# Substitutions in an antibody Fv against a DUF2188 protein

Our target was a DUF2188 domain-containing protein from Actinomycetes.

Target sequence: MSERHVVPDRATGGGWKVTGADSAESQTATQADAIDEAEQELRHSGGGELLIHGLRGQVCDKRLVQSRTEEA

Starting antibody Fv: VH: EVQLVQSGAEVKKPGSSVKVSCKASGGTFSNSAISWVRQAPGQGLEWMGGILPYFGTANYAQKFQGRVTITADESTSTAYMELSSLRSEDTAVYYCARVLFTETQTDEVSWGQGTLVTVSS VL: NFMLTQPHSVSESPGKTVTISCTRSSGDIGFYYVYWYQQRPGSAPTTVIYRIDKRASGVPDRFSGSIDSSSNSASLTISGLKTEDEADYYCQSTKYSISDSVFGGGTKLTVL

Co-folded model of the target and the binder:
Amino acid sequence: MSERHVVPDRATGGGWKVTGADSAESQTATQADAIDEAEQELRHSGGGELLIHGLRGQVCDKRLVQSRTEEA
Amino acid sequence: EVQLVQSGAEVKKPGSSVKVSCKASGGTFSNSAISWVRQAPGQGLEWMGGILPYFGTANYAQKFQGRVTITADESTSTAYMELSSLRSEDTAVYYCARVLFTETQTDEVSWGQGTLVTVSS
Amino acid sequence: NFMLTQPHSVSESPGKTVTISCTRSSGDIGFYYVYWYQQRPGSAPTTVIYRIDKRASGVPDRFSGSIDSSSNSASLTISGLKTEDEADYYCQSTKYSISDSVFGGGTKLTVL
Repeated sequence: MSERHVVPDRATGGGWKVTGADSAESQTATQADAIDEAEQELRHSGGGELLIHGLRGQVCDKRLVQSRTEEA
Repeated sequence: EVQLVQSGAEVKKPGSSVKVSCKASGGTFSNSAISWVRQAPGQGLEWMGGILPYFGTANYAQKFQGRVTITADESTSTAYMELSSLRSEDTAVYYCARVLFTETQTDEVSWGQGTLVTVSS
Repeated sequence: NFMLTQPHSVSESPGKTVTISCTRSSGDIGFYYVYWYQQRPGSAPTTVIYRIDKRASGVPDRFSGSIDSSSNSASLTISGLKTEDEADYYCQSTKYSISDSVFGGGTKLTVL
């Protein structure tokens, strides 16, 4: 099972990005878009845990994302 | 360590509403999930709903959908549960519980002291 | 929508081991968060286990959590039973986060 994070993108000064060992490390304009991208990455990589960070870097939610093959 | 302090006991008449507060002392409120759980006399714990304060969105147990409203105020680090159209079977101790999210698998979980709500005519 | 089923009561002698089960009615329990709570009479619940098998701070090593895939259940195991372990025990499981969850009916543990 993999792990992904959605974090503020400090380099862009207002964007968001997805991180993790095997992540494409996508950058997005909104947190919602980064969450959607991270969930898709986890669904296609065997599922795992998503840690969602707020603007100050604090973890504000954790989700378990099932892989596509494990969805009913 | 974060403490959860709930508002005091209330006596209510059938048909009225009650709003219970839960104040988190210390820490950042937006790094939490807050749940509301009640326990009628002699009964088990019953999940009513929960909220993620960062997003401001709540989920409710189907039994309470339409009667319960859960909100959070980040500026005061306080969550609220309001239950409307009270009946005698709503007499219970109402608890808040907080999961403090961490970057590891060591999330902290704490409970408020409980608030007795008595519904009687 | 899902339910969690616990035995109504369990009992065992001091020094022995007891296991309390929590069976999930739908969805593989191993893909969801599971928490265990202890409640003594007249007191608020306290957390024993979070995230399936992690002990909360101050909880003795004799408390452990596990999953049994064949029965789609979580278990709380208490070894070296002490009389102070006599309490009600509740499991809780979630959909994707703790903000959307269900409690089991509770299990009364009696230490004979």

Every structure and every effect on binding here came from computation, and none was measured.

## L:Arg51Gly

Let's begin with L:Arg51Gly, in CDR-L2. (H: and L: mark the antibody's heavy and light chains, each numbered sequentially; residues without a prefix are the target's.) The arginine formed a salt bridge with Glu49, while lying near the like charge of Lys62.

For this variant, predicted affinity fell relative to the starting design, which remained the current lead. Glycine made no lasting contact. Emptying the space beside Glu49 probably cost more than any relief from repulsion, and glycine may also have loosened the loop.

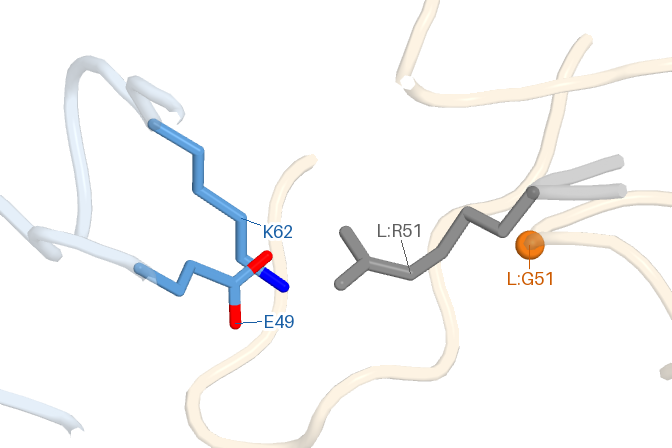
L:Arg51Gly beside Glu49 and Lys62, with the old side chain in gray, the new residue in orange and the target's residues in blue. In every panel, a dashed line is a polar contact in that particular model; the text counts only contacts that most of the models share.

## H:Glu103Ile and L:Phe31Trp

The next design paired H:Glu103Ile in CDR-H3 with L:Phe31Trp in CDR-L1. The glutamate had rested against His53, and the phenylalanine against Gln66.

The predicted effect on binding was favorable, and this became the current lead. The isoleucine kept the His53 contact, while the tryptophan spread across Met1, Gly47, Leu64, Val65, Gln66 and Ser67. L:Tyr33 gained contact with Arg63, although L:Tyr96 lost its backbone hydrogen bond to Leu64. The broad indole ring offered a tempting explanation, but this design could not divide the credit.

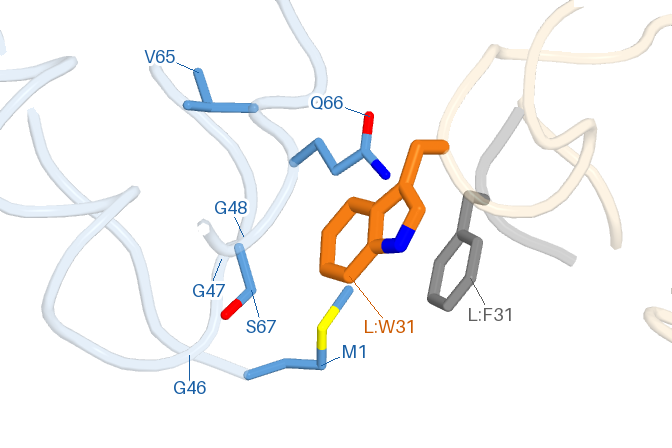
L:Phe31Trp with Met1, Gly47, Val65, Gln66 and Ser67.

## H:Phe55Tyr and H:Phe101His

Now consider H:Phe55Tyr with H:Phe101His. In CDR-H2, H:Phe55 leaned on Gln31 in a target helix; in CDR-H3, H:Phe101 lay along Val59, Cys60, Asp61 and Lys62.

The variant's computed affinity decreased sharply, and the current lead stayed. The antibody could not be placed reliably on the target, so there were no new contacts to read. Both rings had become more polar, which may have made them harder to bury.

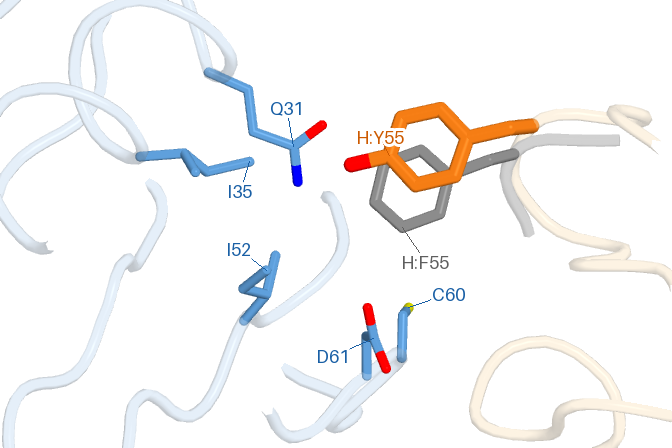
H:Phe55Tyr, overlaid on the earlier design's pose, with Gln31, Ile35, Ile52, Cys60 and Asp61.

## H:Ser30Arg and H:Leu52Ala

H:Ser30Arg replaced a CDR-H1 serine that hydrogen-bonded to Gln58, and H:Leu52Ala shortened a CDR-H2 leucine that sat against Asp61.

Per the model, the pair probably impaired recognition severely, and it was dropped. The arginine only grazed Cys60, the alanine made no steady contact, and H:Tyr54 and H:Phe55 shifted partners. The lost hydrogen bond, the lost packing or both could have been responsible.

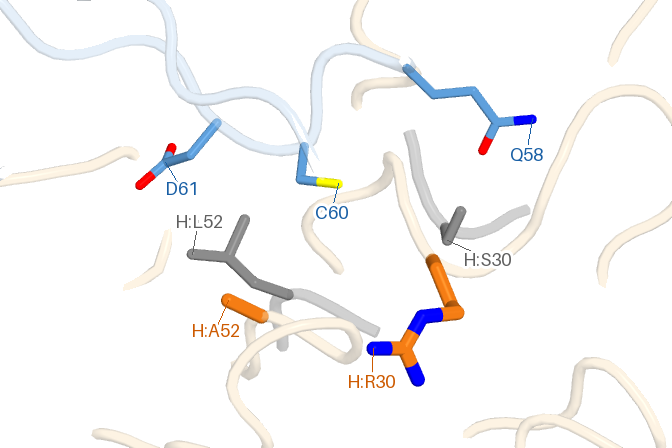
H:Ser30Arg and H:Leu52Ala with Gln58, Cys60 and Asp61.

## H:Phe55Trp

What about H:Phe55Trp on its own? This enlarged the CDR-H2 ring that rested on Gln31.

Predicted affinity stayed level with the current lead, so the substitution was not kept. The tryptophan reached Ile35 and Ile52 and hydrogen-bonded to Asp61, while H:Tyr54 traded its bond to the Leu55 backbone for one to Gln31. In the light chain, L:Trp31 let go of Leu64 and L:Tyr33 lost its bond to the Arg63 backbone. Gains and losses may simply have cancelled.

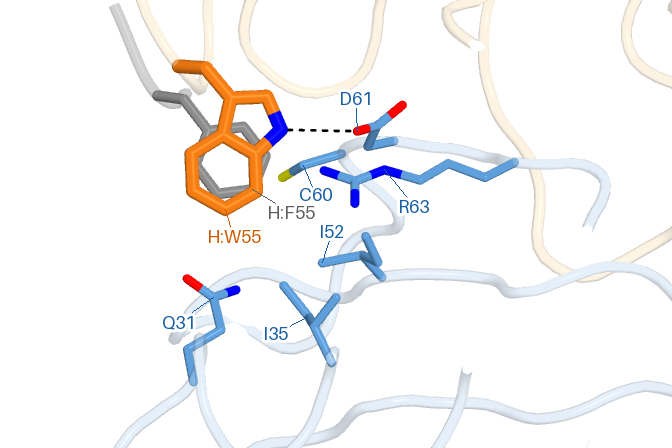
H:Phe55Trp with Gln31, Ile35, Ile52 and Asp61.

## H:Gln105Asn and L:Trp31Phe

H:Gln105Asn shortened a CDR-H3 residue that just brushed Glu49. Alongside it, L:Trp31Phe reverted the tryptophan that covered Met1, Gly47 and Leu64 through Ser67.

The computed verdict on binding was strongly unfavorable, and the current lead held. The asparagine still brushed Glu49, but the phenylalanine covered only Gln66. That shrunken footprint was the likelier cause, although the two substitutions were not separated.

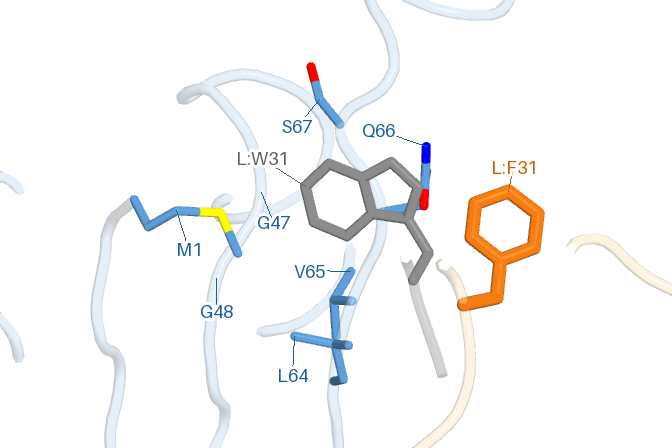
L:Trp31Phe with Met1, Gly47 and Leu64 through Ser67.

## H:Phe101Asn and L:Tyr32Phe

Next, H:Phe101Asn replaced the ring lying along Val59 through Lys62, and L:Tyr32Phe removed the hydroxyl from a CDR-L1 residue in faint contact with Leu64.

This variant's predicted affinity decreased steeply, and it was set aside with no trustworthy bound structure. Notice that the same had happened when histidine occupied H:101. Both designs carried a second substitution, but together they suggested that this stretch of target suited a large nonpolar ring.

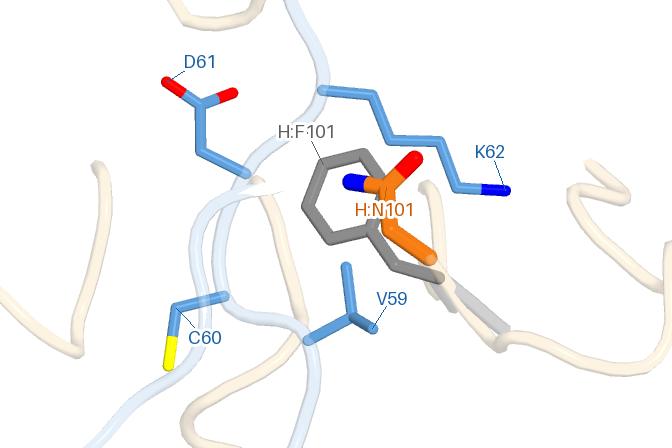
H:Phe101Asn, overlaid on the earlier design's pose, with Val59 through Lys62.

## H:Ile103Val and L:Tyr96Phe

H:Ile103Val trimmed the side chain against His53. L:Tyr96Phe, in CDR-L3, changed a ring that only skimmed Lys62, Arg63 and Leu64.

Per the model, the pair probably left recognition intact, and the current lead was unchanged. Valine lightly touched Leu51, His53 and Val59, phenylalanine skimmed the same residues as before, and L:Ser97 gained a hydrogen bond to Asp61. Apparently neither the extra methyl group nor the hydroxyl mattered much here.

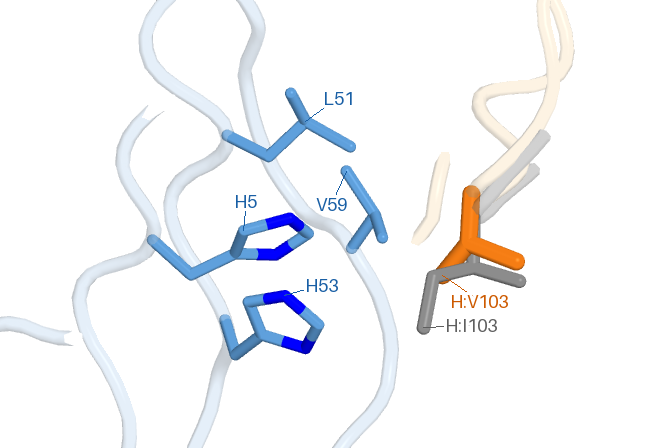
H:Ile103Val with His5, Leu51, His53 and Val59.

## H:Ser30Met and H:Phe55Arg

Then came H:Ser30Met, at the serine bonded to Gln58, together with H:Phe55Arg, at the ring against Gln31.

For this variant, modelled affinity fell relative to the current lead, and neither substitution was kept. Methionine made only glancing contact with Gln58 and Cys60, and the new arginine sat close to Arg63. Repulsion between those positive charges plausibly added to the loss of the serine's hydrogen bond.

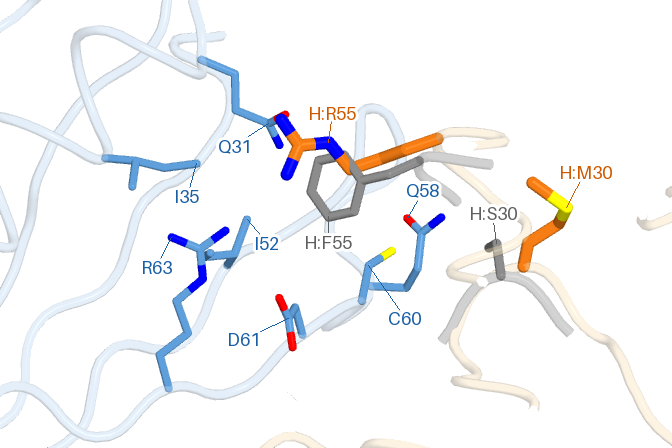
H:Phe55Arg and H:Ser30Met with Gln31, Gln58, Cys60 and Arg63.

## H:Asn31Ser and L:Ile52Arg

H:Asn31Ser changed a CDR-H1 residue resting on Gln58, and L:Ile52Arg changed a CDR-L2 residue that scarcely reached Leu64.

When the effect on binding was computed, the call was favorable, and both substitutions entered the current lead. The serine hydrogen-bonded to the backbone of Val59, and the arginine settled against Leu64. A small hydroxyl side chain can approach a backbone closely, and arginine's long stem can pack against a leucine, so either might have helped.

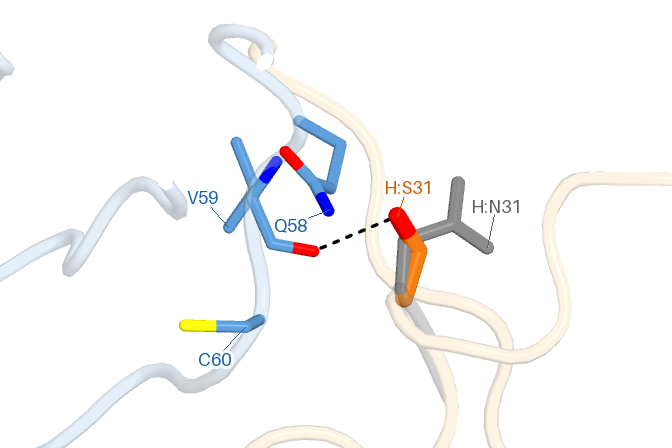
H:Asn31Ser with Gln58, Val59 and Cys60.

## L:Trp31Gln and L:Tyr33Leu

Back in CDR-L1, L:Trp31Gln replaced the ring spanning Met1, Gly47 and Leu64 through Ser67. L:Tyr33Leu replaced a tyrosine that hydrogen-bonded to Glu49 and also lay against Arg63 and Leu64.

The variant's predicted affinity decreased, and it went no further. Glutamine offered just a backbone hydrogen bond to Gln66, and leucine retained only Leu64. This surface seemed to prefer broad aromatic side chains, though we cannot say which loss mattered more.

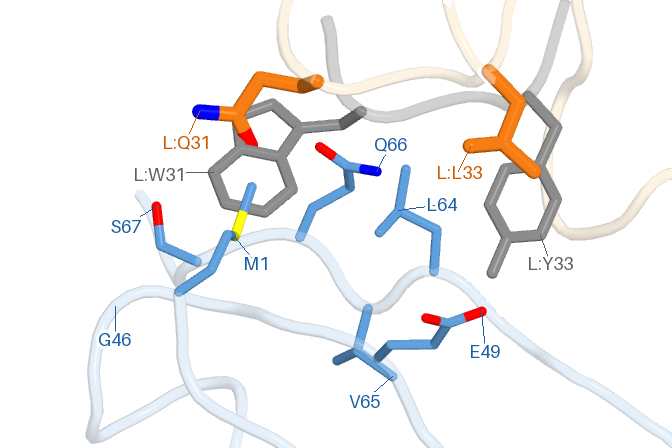
L:Trp31Gln and L:Tyr33Leu with Met1, Glu49 and Leu64 through Ser67.

## H:Phe55Trp, revisited

H:Phe55Trp now came up again, in a lead that carried H:Ser31 and L:Arg52. Here the phenylalanine touched Gln31 and Cys60.

Per the model, the substitution probably enhanced recognition, and this design became the current lead. The tryptophan lay against Gln31 and Ile35 and hydrogen-bonded to Asp61. H:Tyr54 bonded to Gln31 and H:Gln105 to Glu3, while backbone hydrogen bonds involving Leu55 and Lys62 were lost.

An indole offers both a wide face and an NH donor, which likely suited this partly nonpolar, partly acidic site. But remember that the same substitution had been neutral earlier. This time it cost no light-chain contacts, so its value apparently depended on the surrounding design.

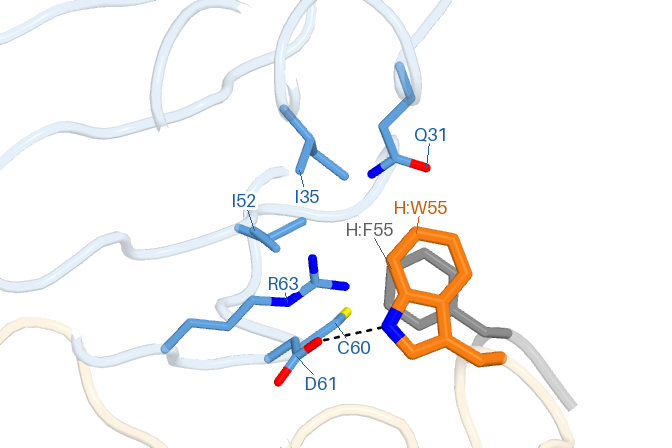
H:Phe55Trp with Gln31, Ile35, Cys60 and Asp61.

## H:Trp55Phe and L:Asp53Asn

H:Trp55Phe took that tryptophan away from Gln31, Ile35 and Asp61, while L:Asp53Asn neutralized a CDR-L2 residue with no regular target contact.

Predicted affinity fell relative to the current lead, which stayed in place. Phenylalanine returned to Gln31 and Cys60 without the Asp61 bond, and the neighboring bonds to Gln31 and Glu3 disappeared. The asparagine remained out of contact, so the reversion was the more plausible cause.

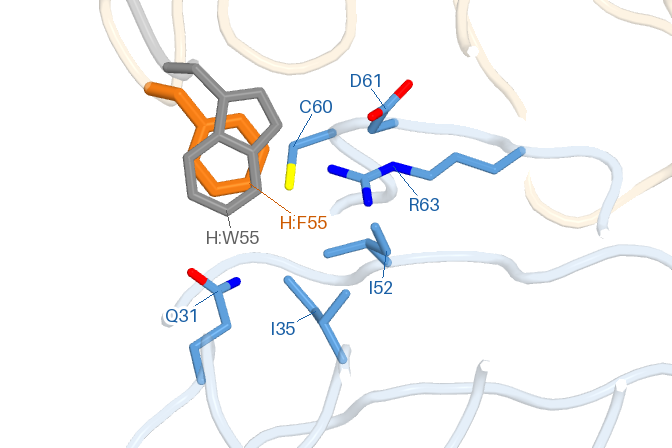
H:Trp55Phe with Gln31, Ile35, Cys60 and Asp61.

## L:Arg51Tyr and L:Tyr96Arg

L:Arg51Tyr replaced the arginine that bridged to Glu49 near Lys62. L:Tyr96Arg replaced a tyrosine that by now hydrogen-bonded to Glu39 and lay against Arg63 and Val65.

The pair was evaluated for its effect on binding, and the prediction was neutral, so the current lead was retained. The new tyrosine only brushed Glu49, and the new arginine only brushed Arg63. The contacts did not explain why so much could be given up, though removing a positive charge near Lys62 may have compensated in part.

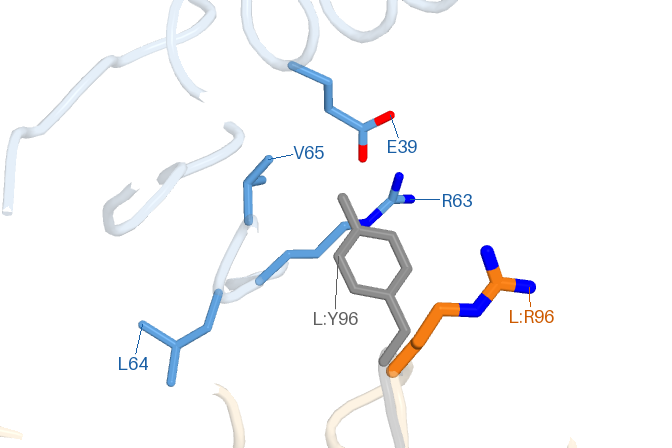
L:Tyr96Arg with Glu39, Arg63, Leu64 and Val65.

## H:Trp55Phe and H:Gln105Asn

Here H:Trp55Phe was paired with H:Gln105Asn. The tryptophan had engaged Gln31, Ile35 and Asp61, and the glutamine had hydrogen-bonded to Glu3 and Glu49.

The variant's expected affinity decreased, and both substitutions were discarded. Phenylalanine again touched Gln31 and Cys60, while asparagine, shorter by a methylene, held neither glutamate. Both designs that reverted H:Trp55 had now lost ground, which left the asparagine's own share uncertain.

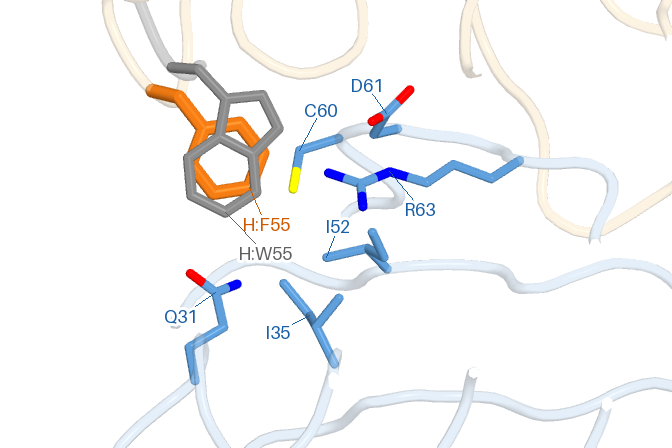
H:Trp55Phe among Gln31, Ile35, Ile52, Cys60 and Asp61.

## H:Thr28Asp

H:Thr28Asp put a negative charge in CDR-H1, where threonine had made slight contact with Arg56 and Gln58.

Per the model, it probably left recognition as it was, and it was not carried forward. The aspartate did form a salt bridge with Arg56 and rested against Gln58. Why no gain? Perhaps pairing charges at this target loop only repaid the cost of taking them from water.

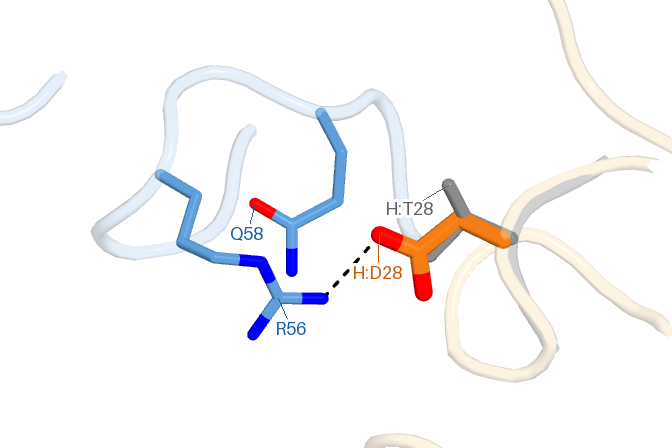
H:Thr28Asp with Arg56 and Gln58.

## H:Phe101Tyr and L:Tyr32Trp

H:Phe101Tyr added a hydroxyl to the ring along Val59 through Lys62, and L:Tyr32Trp enlarged the residue that grazed Leu64.

For this variant, computed affinity fell, and the current lead stood. Both new residues kept their predecessors' contacts, so those offered no explanation. Elsewhere, hydrogen bonds from H:Gln105 to Glu3 and from L:Tyr96 to Glu39 were lost as other contacts formed, hinting that the added bulk had nudged the interface.

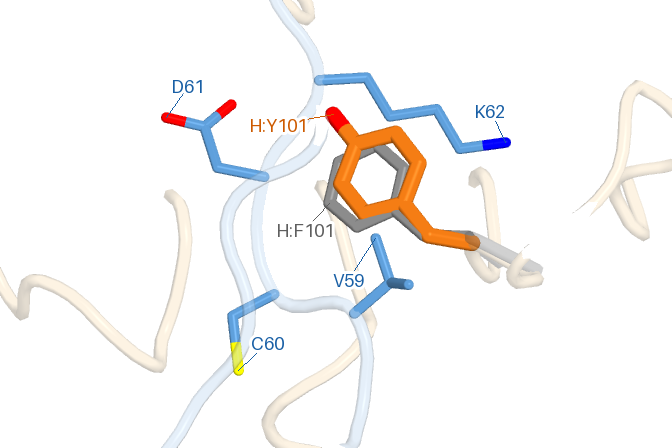
H:Phe101Tyr with Val59, Cys60, Asp61 and Lys62.

## H:Leu52Val and L:Ile98Phe

H:Leu52Val shortened the leucine against Asp61, and L:Ile98Phe enlarged a CDR-L3 residue at the fringe of Asp61 and Lys62.

The predicted effect on binding was unfavorable, and the pair was not adopted. Valine still reached Asp61, but phenylalanine found no stable partner, and other light-chain residues lost contacts with Glu39, Arg63 and Leu64. Either change of shape could have disturbed how the two chains met the target.

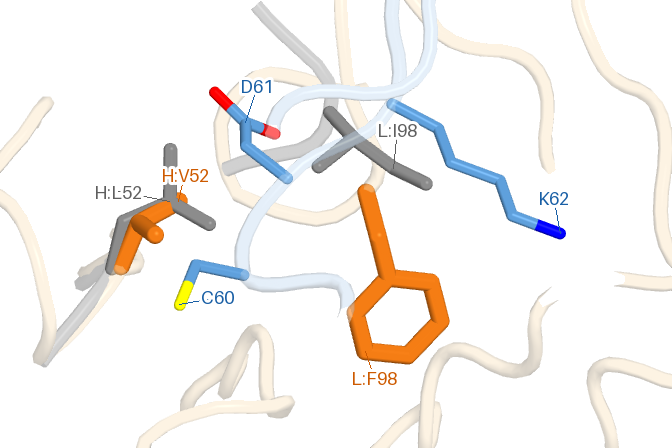
H:Leu52Val and L:Ile98Phe with Cys60, Asp61 and Lys62.

## The substitutions carried forward

The best design overall combined H:Asn31Ser, H:Phe55Trp, H:Glu103Ile, L:Phe31Trp and L:Ile52Arg. It was predicted to bind far better than the start, with a confidently modelled interface.

Its sequence: VH: EVQLVQSGAEVKKPGSSVKVSCKASGGTFSSSAISWVRQAPGQGLEWMGGILPYWGTANYAQKFQGRVTITADESTSTAYMELSSLRSEDTAVYYCARVLFTITQTDEVSWGQGTLVTVSS VL: NFMLTQPHSVSESPGKTVTISCTRSSGDIGWYYVYWYQQRPGSAPTTVIYRRDKRASGVPDRFSGSIDSSSNSASLTISGLKTEDEADYYCQSTKYSISDSVFGGGTKLTVL

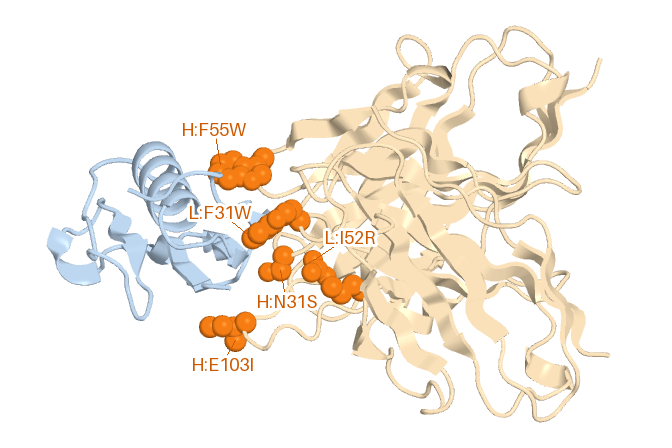
The whole final complex, with the target in pale blue, the antibody in pale orange and the side chains that differ from the start as orange spheres.

So what did this target want from a binder? Above all, the predictions favored aromatic side chains along the stretch from Val59 to Ser67: phenylalanine at H:101, tryptophan at L:31, and tyrosine at L:33, which also bonded to Glu49. With H:Ser31 and L:Arg52 present, they favored tryptophan at H:55 too, linking the target's helix to Asp61.

Around those rings, the preferred design had small hydrogen-bonding serines at H:30 and H:31, leucine at H:52, a glutamine at H:105 long enough to reach Glu3 and Glu49, and salt bridges from H:Asp107 to Lys62 and from framework H:Glu74 to Arg56. Isoleucine or valine served at H:103, and L:96 tolerated change. Much of this rested on paired substitutions, so the individual preferences were inferences.

The predictions argued against smaller or more polar residues at the main aromatic positions, a positive charge at H:55 near Arg63, long side chains at H:30, and glycine at L:51. They gave nothing for an added salt bridge from H:28, and favored keeping the aromatic packing and the hydrogen bonds around it intact.